Q: The target is the plasmid stabilization protein from Coriobacteriales.

Target sequence: MERHEVVLAPSVIAAMASITSKDDARRVRRRLEALAFAPHMGMVYDPAYDSARPPHEVLVTFAGHFGIYYTFDEEADEVHVEYLEDSRRDPMGKFQR

Starting antibody Fv: VH: QVQLVQSGAEVKKPGASVKVSCKASGYTFTSADAHWVRQAPGQGLEWMGRINNYTGTTKYAPRLQDRVTMTRDTSTSTVYMELSSLRSEDTAVYYCARDGILKGPMDYWGQGTTVTVSS VL: DVVMTQSPLSLPVTLGQPASISCKSSQSLLDSDGFSYVNWFQQRPGQSPRRLIYEVSKRSSGVPDRFSGSGSGTDFTLKISRVEAEDVGVYYCMQDAHDPYTFGQGTRLEIK

This is the structural model for those sequences.
């Protein structure tokens, strides 16, 4: 199975470093590795509120209660992970720079 | 290029303390935990502990918990390990190592720092 | 603490022949999702350790495919399909499933 490059935004790197549960961090890492092999596994993210809408269309997949928000760049053949958010928290404003 | 460059060799007397530094370059320092591992002459490897470079939170091996302190300075991308109340059995090469974000623990290692404890 | 027991401790091998190193843990290394956390390191004479394998069977970048890892739970193996002169050194397994992280005692690989 072909592995695609996974590119993490700086905010995602910071979010991963902030995960205090070893099990949660491992779930996130494992899901990111799964994305490298199956970049279309996620669903188009369609939030209930415009204030929770990221600035462009993204796909989402979950590692436990963490949402991984990404795009697949078909031309570069890369997974671009743009946001990592705790799904138990209100995401309003979090997709802003 | 990921690099971990450690401070130079130390000679100490029993009861003193030593502080070893490890300067990281070639990656986002706060994105990866750092570890300290030591190796006594002719012996195997002993994990001493880790530090989360983003939060500063530490976990130490219980055998060393009373004597080891790990800190980091994010402005200089440097981790530190301080071992107090030194004994002759603390004579070892001390290594720092970092975790990979997606690729498991201790994927890059420093060159090692020899600490000699003798009366 | 988890005890990691390696065998053999000394491994003389003829060039071009396979080598196999066993590592057994005193308790299960499975996480809550059924994954095991065992890593293999190589230390060449006078050098820092170098990671070969993580998560039981995943090779680190730049590690030749003649190195492979396998196992689950408590029993783990590092194999070298064809030993080369550059493989001389001490090999360590390490578990990172439980704190504190613990290493095996090492296996010295030598060319006979």
């Amino acid at each position: 199975m072909e592995r695609h490059e996974v590119v993490l935004a700086p905010s995602v790197i910071a979010a991963m470093a902030s995960i205090t549960s070893k099990d949660d961090a491992r779930r996130v890492r494992r899901r990111l590795e799964a994305l490298a092999f199956a970049p279309h596994m996620g669903m188009v993210y369609d939030p209930a509120y415009d204030s929770a809408r990221p600035p462009h269309e993204v796909l989402v997949t979950f590692a436990g209660h963490f949402g991984i928000y990404y795009t697949f760049d078909e031309e570069a053949d890369e997974v671009h992970v743009e946001y990592l958010e705790d799904s138990r928290r209100d995401p309003m404003g979090k997709f802003q720079r | 290029q990921v690099q971990l460059v450690q401070s130079g060799a130390e000679v100490k007397k029993p009861g003193a303390s030593v502080k070893v530094s490890c300067k990281a370059s070639g990656y986002t320092f706060t994105s990866a935990d750092a570890h300290w591992v030591r190796q006594a002459p002719g012996q195997g490897l002993e994990w001493m502990g880790r530090i989360n470079n983003y939060t500063g939170t530490t976990k130490y091996a219980p055998r060393l918990q009373d004597r080891v302190t790990m800190t980091r300075d994010t402005s200089t991308s440097t981790v530190y390990m301080e071992l107090s109340s030194l004994r002759s059995e603390d004579t070892a090469v001390y290594y720092c190592a970092r975790d990979g974000i997606l690729k498991g623990p201790m994927d890059y290692w420093g060159q090692g720092t020899t600490v000699t404890v003798s009366s | 603490d988890v005890v990691m027991t390696q065998s053999p401790l000394s491994l003389p091998v003829t060039l071009g022949q396979p080598a196999s190193i066993s590592c057994k843990s005193s308790q299960s290394l499975l996480d809550s999702d059924g994954f095991s956390y065992v890593n293999w390191f190589q230390q060449r004479p006078g050098q820092s350790p170098r990671r070969l394998i993580y998560e039981v069977s995943k090779r680190s970048s730049g590690v030749p495919d003649r190195f492979s890892g396998s196992g689950s739970g408590t029993d783990f193996t590092l194999k070298i399909s064809r030993v080369e002169a550059e493989d001389v050194g001490v090999y360590y397994c390490m578990q990172d499933a439980h704190d504190p992280y613990t290493f095996g005692q090492g296996t010295r690989l030598e060319i006979k």

A: All structures and binding outcomes here are predictions drawn from a modeled interface, not measurements.

Q: Numbering sequentially along each chain, the first round makes T55L/K103R in the binder's heavy chain (HC) and S32E in its light chain (LC). What happens?

A: Beforehand, HC Thr55 grazes target Ala17, HC Lys103 sits near the like-charged target Arg3, and LC Ser32 hydrogen-bonds to target Asp23 and Arg27. Predicted binding is stronger, and this becomes the parent sequence. HC Leu55 rests against target Ser18, while HC Arg103 stays near Arg3. LC Glu32 forms a salt bridge with Arg27, though close to the negative Asp23. The added packing and charge pairing may outweigh that repulsion, but no mutation can be credited alone.

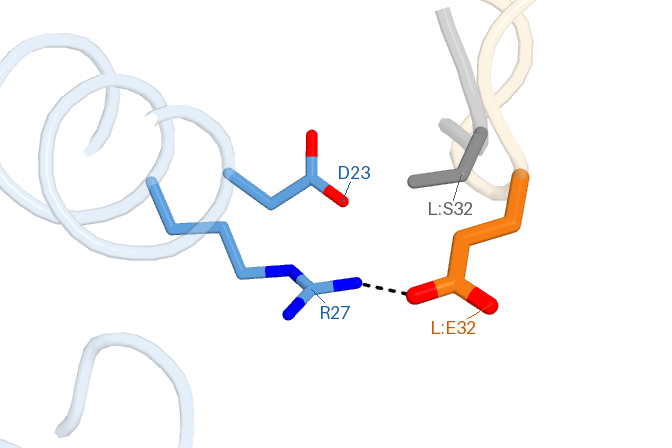
LC S32E beside target Asp23 and Arg27, with the old side chain gray, the new one orange and target residues blue. Here and below, any dashes link polar atoms that lie close in one sampled model; some don't hold up in repeat predictions, and the text doesn't count them.

Q: What about LC E55L?

A: LC Glu55, in CDR-L2, makes a salt bridge with target Arg30. Predicted affinity falls, so the parent sequence stays. Leucine finds no lasting contact. New salt bridges appear from HC Asp99 to target Arg29 and from LC Asp33 to Arg30, but apparently do not make up for the missing acid.

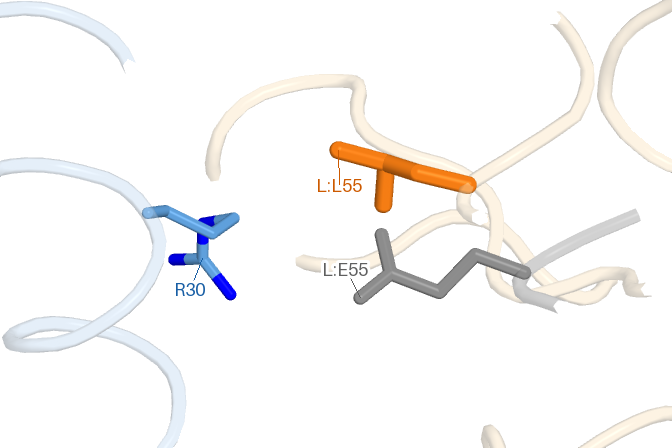
LC E55L with target Arg30.

Q: How does HC R50S with LC D33Y/Y101E fare?

A: HC Arg50 lies near target Lys22, another positive charge, which LC Tyr101 also brushes. LC Asp33 pairs with target Arg27. The variant is predicted to bind more weakly and is dropped. HC Ser50 and LC Glu101 make no consistent contact, while LC Tyr33 lies against target Asp23 and Arg27. Arg27 loses its salt bridges to both LC positions 32 and 33, which probably costs more than relieving the repulsion at Lys22 gains.

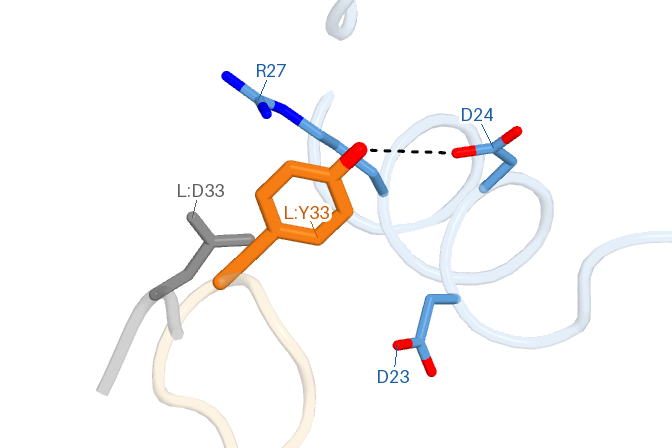
LC D33Y with target Asp23, Asp24 and Arg27.

Q: And HC N52M/L102D with LC E32W?

A: HC Asn52 hydrogen-bonds to the backbone of target Ala17, HC Leu102 packs against target Arg29 and Leu32, and LC Glu32 pairs with target Arg27. Predicted binding is far weaker, and the parent sequence stands. The variant cannot be placed reliably, so its contacts are unknown. Removing two polar interactions and putting a charge beside a hydrophobic residue could each contribute.

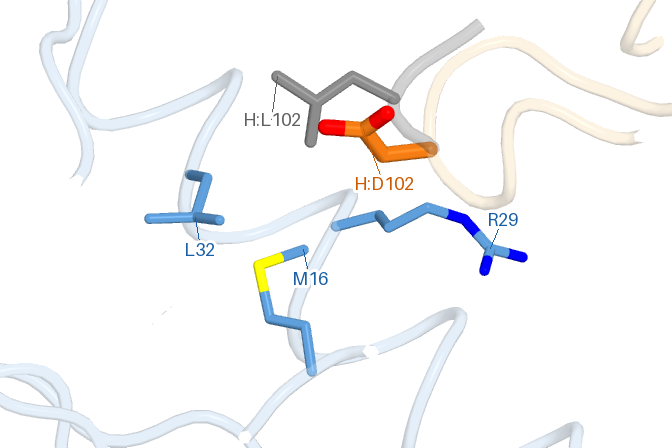
HC L102D laid onto the parent sequence's pose, with target Met16, Arg29 and Leu32.

Q: What does LC D31N/D33S/D96S do?

A: LC Asp31 lightly contacts target Arg30, LC Asp33 pairs with target Arg27, and LC Asp96 holds target Arg26 through a salt bridge and a backbone hydrogen bond. Predicted affinity falls sharply, and the mutations are discarded. No dependable binding geometry emerges. Neutralizing three acids that face an arginine-rich helix is the likely cause, though their separate shares are unclear.

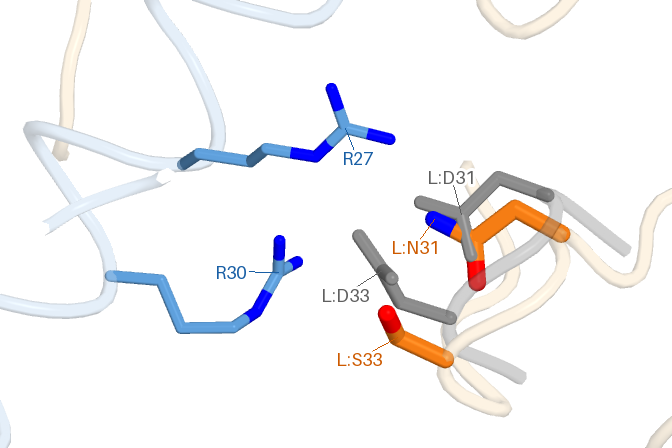
LC D31N/D33S laid onto the parent sequence's pose, with target Arg27 and Arg30.

Q: What comes of HC I101V?

A: HC Ile101, in CDR-H3, makes a backbone hydrogen bond to target Arg29. The variant is predicted to bind more tightly and becomes the parent sequence. Valine keeps that bond with a similarly branched side chain one carbon smaller. It may fit more easily, but the contacts do not explain the gain.

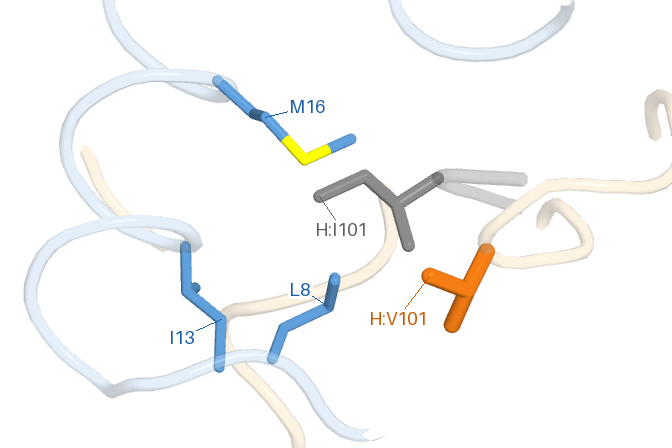
HC I101V with target Leu8, Ile13 and Met16.

Q: And LC D96E?

A: LC Asp96, in CDR-L3, has its salt bridge and backbone hydrogen bond to target Arg26. Predicted binding is weaker, so aspartate stays. Glutamate makes both interactions too, leaving no obvious explanation. Its extra methylene may simply suit the spacing less well.

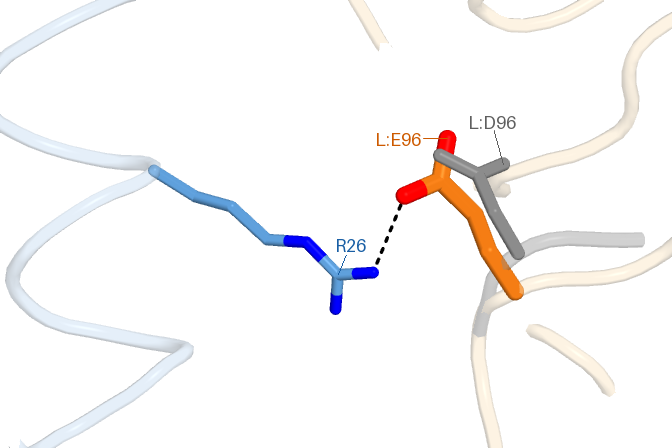
LC D96E with target Arg26.

Q: The next round combines HC T30W/N52V with LC F35Q. What follows?

A: HC Thr30 skims target Ile13, HC Asn52 bonds to the target Ala17 backbone, and LC Phe35 lies against target Arg30. Predicted affinity falls, and nothing carries forward. HC Trp30 gains packing with target Pro10 and Ile13, but the HC Val52 side chain cannot hydrogen-bond, and LC Gln35 hardly reaches Arg30. LC Glu55 also loses its bridge to Arg30. These losses plausibly outweigh the added hydrophobic contact.

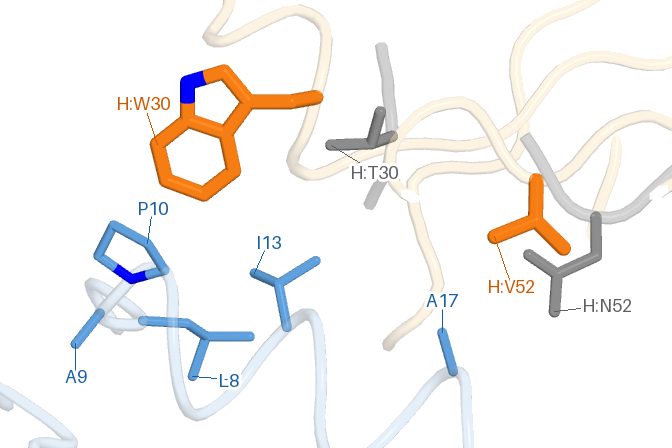
HC T30W/N52V with target Leu8, Ala9, Pro10, Ile13 and Ala17.

Q: What about HC R103Y with LC E32Q/F35K?

A: HC Arg103 now packs against target Arg3 and Glu33, forming a salt bridge with the latter. LC Glu32 touches target Asp23 and pairs with Arg27, and LC Phe35 rests on target Arg30. This variant is predicted to bind more weakly and is set aside. HC Tyr103 keeps the packing without the bridge, LC Gln32 hydrogen-bonds to Asp23, and LC Lys35 only grazes Arg30. Other contacts shift both ways, including loss of the HC Asn52 hydrogen bond. Giving up charge pairs while placing lysine near arginine may explain the result.

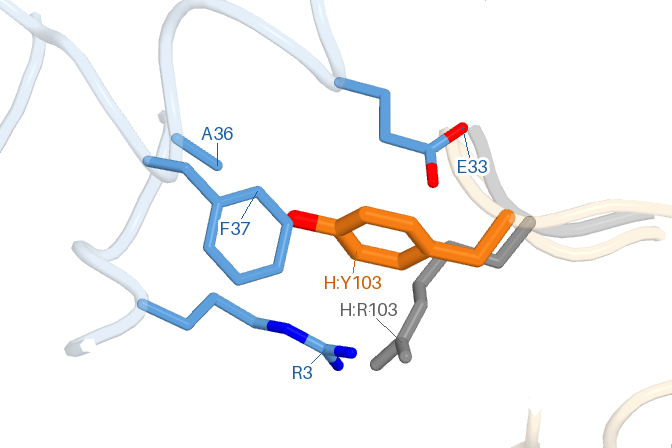
HC R103Y with target Arg3, Glu33, Ala36 and Phe37.

Q: How does LC D31F/D33W/Y37A turn out?

A: All three lie in CDR-L1. LC Asp31 is near target Asp23, LC Asp33 pairs with target Arg27, and LC Tyr37 packs against target Arg26 and hydrogen-bonds to Arg30. Predicted binding is much weaker, leaving the parent sequence in place. The modeled complex is too uncertain to read. Bulky aromatics probably complement these arginines less well than acids do, and alanine offers little packing surface.

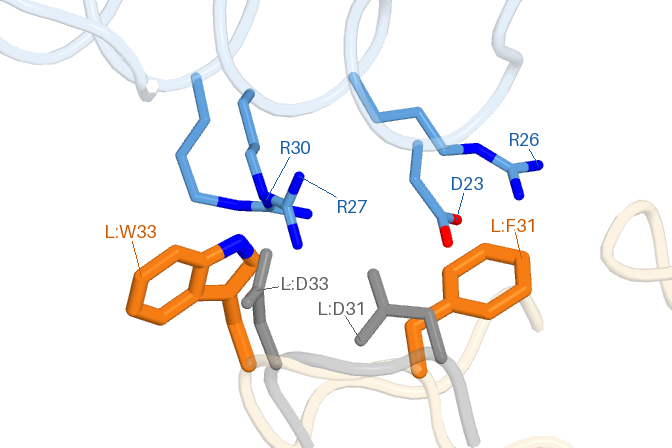
LC D31F/D33W laid onto the parent sequence's pose, with target Asp23, Arg26, Arg27 and Arg30.

Q: And HC A32G/G104I with LC Y37P?

A: Neither HC Ala32 nor HC Gly104 consistently touches the target, while LC Tyr37 engages target Arg26 and Arg30. Predicted affinity rises, and all three mutations enter the parent sequence. HC Gly32 brushes target Ala17, HC Ile104 packs against target Arg29, and LC Pro37 keeps the Arg26 packing without the Arg30 hydrogen bond.

HC Arg103 also leaves target Arg3 and hydrogen-bonds to the backbones of target Met16 and Ile19, although HC Val101 loses its bond to Arg29. Better placement of CDR-H3 may account for the gain, which belongs to the three mutations together.

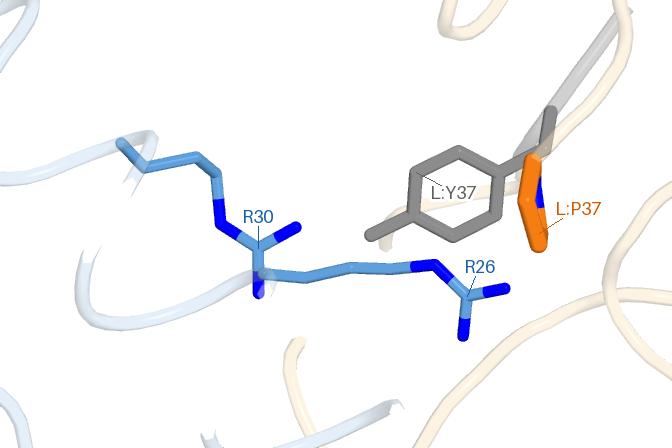
LC Y37P with target Arg26 and Arg30.

Q: What does HC L102H change?

A: HC Leu102 rests against target Arg29. With histidine, predicted affinity falls steeply, so leucine is kept. HC His102 still packs against Arg29 and also reaches target Leu32, but packing is lost between HC Arg103 and target Met16, and between LC Tyr54 and Arg29. A rigid, polar ring may suit this partly hydrophobic spot poorly and unsettle its neighbors.

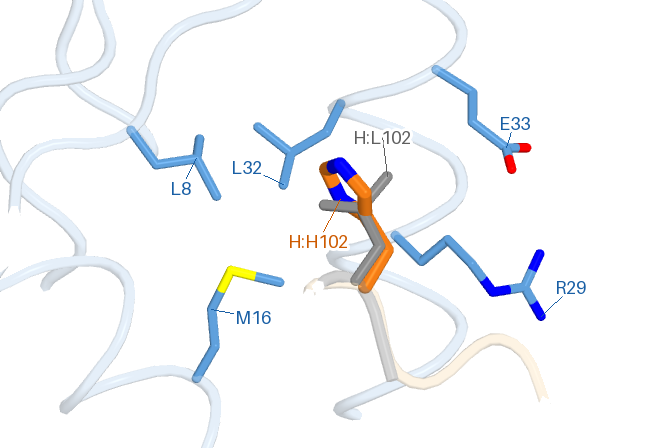
HC L102H with target Leu8, Met16, Arg29, Leu32 and Glu33.

Q: What about HC N52I by itself?

A: HC Asn52, in CDR-H2, hydrogen-bonds to the target Ala17 backbone. The variant is predicted to bind far more weakly and is rejected. Isoleucine makes only glancing contact with Ala17, and HC Arg103 loses its packing against target Ala25. The small polar amide seems important, consistent with the rounds that included methionine or valine here.

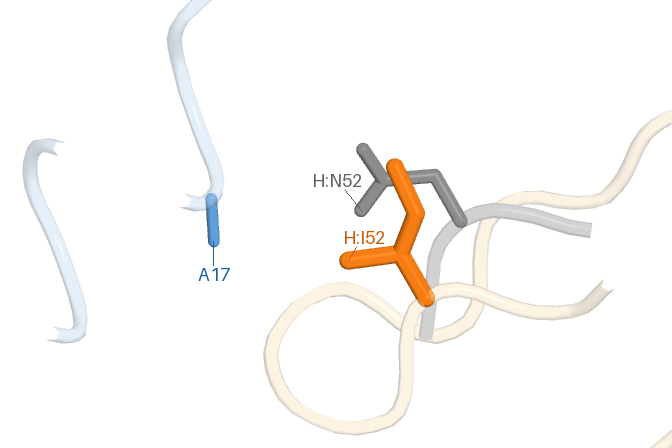
HC N52I with target Ala17.

Q: How does HC I104G with LC P37Y/Y101D compare?

A: HC Ile104 lies against target Arg29, LC Pro37 against target Arg26, and LC Tyr101 just reaches target Lys22. Predicted binding is weaker, and the parent sequence holds. LC Tyr37 regains its hydrogen bond to target Arg30, but HC Gly104 and LC Asp101 make only slight contact. HC Arg103 gives up its backbone bonds and returns toward target Arg3. This suggests that its newer placement depends on HC Ile104, LC Pro37 or both, though the third mutation clouds the comparison.

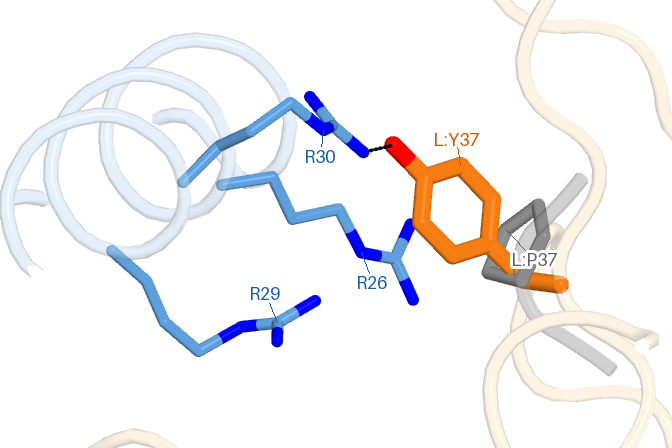
LC P37Y with target Arg26, Arg29 and Arg30.

Q: What happens with LC D31E/D33E/P37L?

A: LC Asp31 pairs with target Arg30 while near target Asp23, LC Asp33 bridges target Arg27 and Arg30, and LC Pro37 rests on target Arg26. Predicted affinity falls a long way, so none is adopted. Both glutamates retain the salt bridges and leucine retains the packing, while LC Tyr54 loses its packing against target Arg29. That hardly explains so large a drop. Longer side chains or the loss of proline might alter the loop's fit.

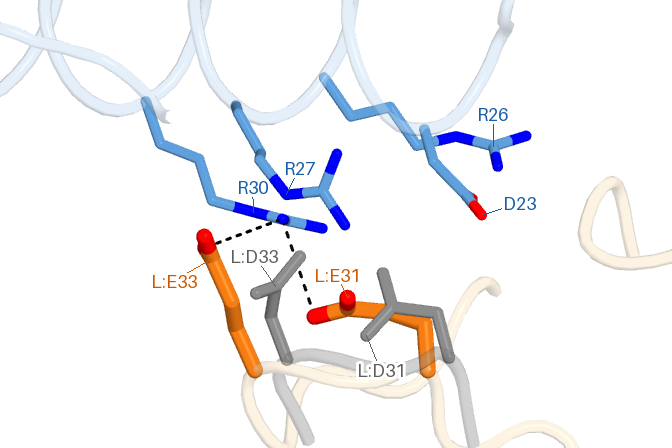
LC D31E/D33E with target Asp23, Arg26, Arg27 and Arg30.

Q: And LC H98Q?

A: LC His98, in CDR-L3, grazes target Lys22. Predicted binding is about the same, and the parent sequence is retained. Glutamine has no persistent contact, suggesting that the original one contributes little. HC Arg103 loses its packing against target Met16 here too, so that loss alone is unlikely to explain the HC L102H result.

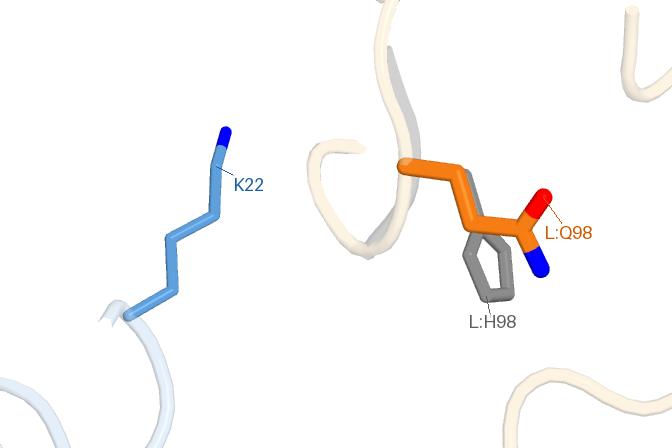
LC H98Q with target Lys22.

Q: What does LC L30Q do?

A: LC Leu30, in CDR-L1, has no stable contact with the target. Predicted affinity is essentially unchanged, and leucine stays. Glutamine makes no stable contact either, which probably explains why the added polarity matters so little.

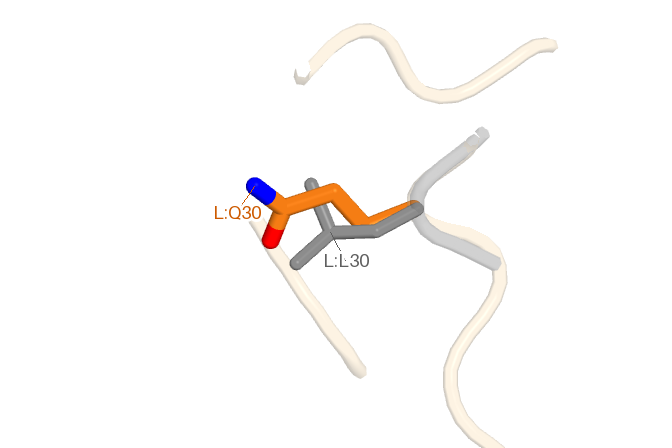
LC L30Q, with no target residue close enough to be drawn.

Q: Which design is best overall?

A: It is the one from round eleven, carrying HC A32G/T55L/I101V/K103R/G104I and LC S32E/Y37P. It is predicted to bind far more tightly than the starting design, with moderate confidence in the modeled interface.

Final sequence: VH: QVQLVQSGAEVKKPGASVKVSCKASGYTFTSGDAHWVRQAPGQGLEWMGRINNYLGTTKYAPRLQDRVTMTRDTSTSTVYMELSSLRSEDTAVYYCARDGVLRIPMDYWGQGTTVTVSS VL: DVVMTQSPLSLPVTLGQPASISCKSSQSLLDEDGFSPVNWFQQRPGQSPRRLIYEVSKRSSGVPDRFSGSGSGTDFTLKISRVEAEDVGVYYCMQDAHDPYTFGQGTRLEIK

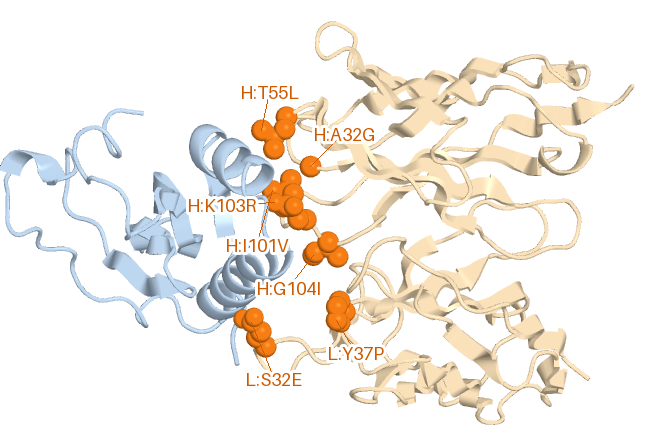
The whole final complex, with the target pale blue, the binder pale orange and side chains that differ from the start as orange spheres.

Q: What does this target want from a binder?

A: The predictions favor an acidic light chain facing the target's basic helix. LC Asp31, Glu32, Asp33 and Glu55 collectively pair with target Arg27, Arg29 and Arg30, while LC Asp96 meets target Arg26 and LC Asp99 meets target Lys22. LC Phe35 and Pro37 add packing against the arginines.

On the heavy chain, they favor asparagine at 52 to bond with the target Ala17 backbone, beside Tyr54 and Leu55 for packing. In CDR-H3, the preferred set is a compact Val101, aliphatic Leu102 and Ile104 against target Arg29, and Arg103 reaching the backbones of target Met16 and Ile19. Several of these preferences rest on combined mutations.

The predictions argue against neutralizing the light chain acids or exchanging them for aromatics, against hydrophobic replacements at HC 52, and against polar or charged ones at HC 102. Length appears to matter as well as charge: at LC 96, aspartate is favored over glutamate even though both make the same contacts.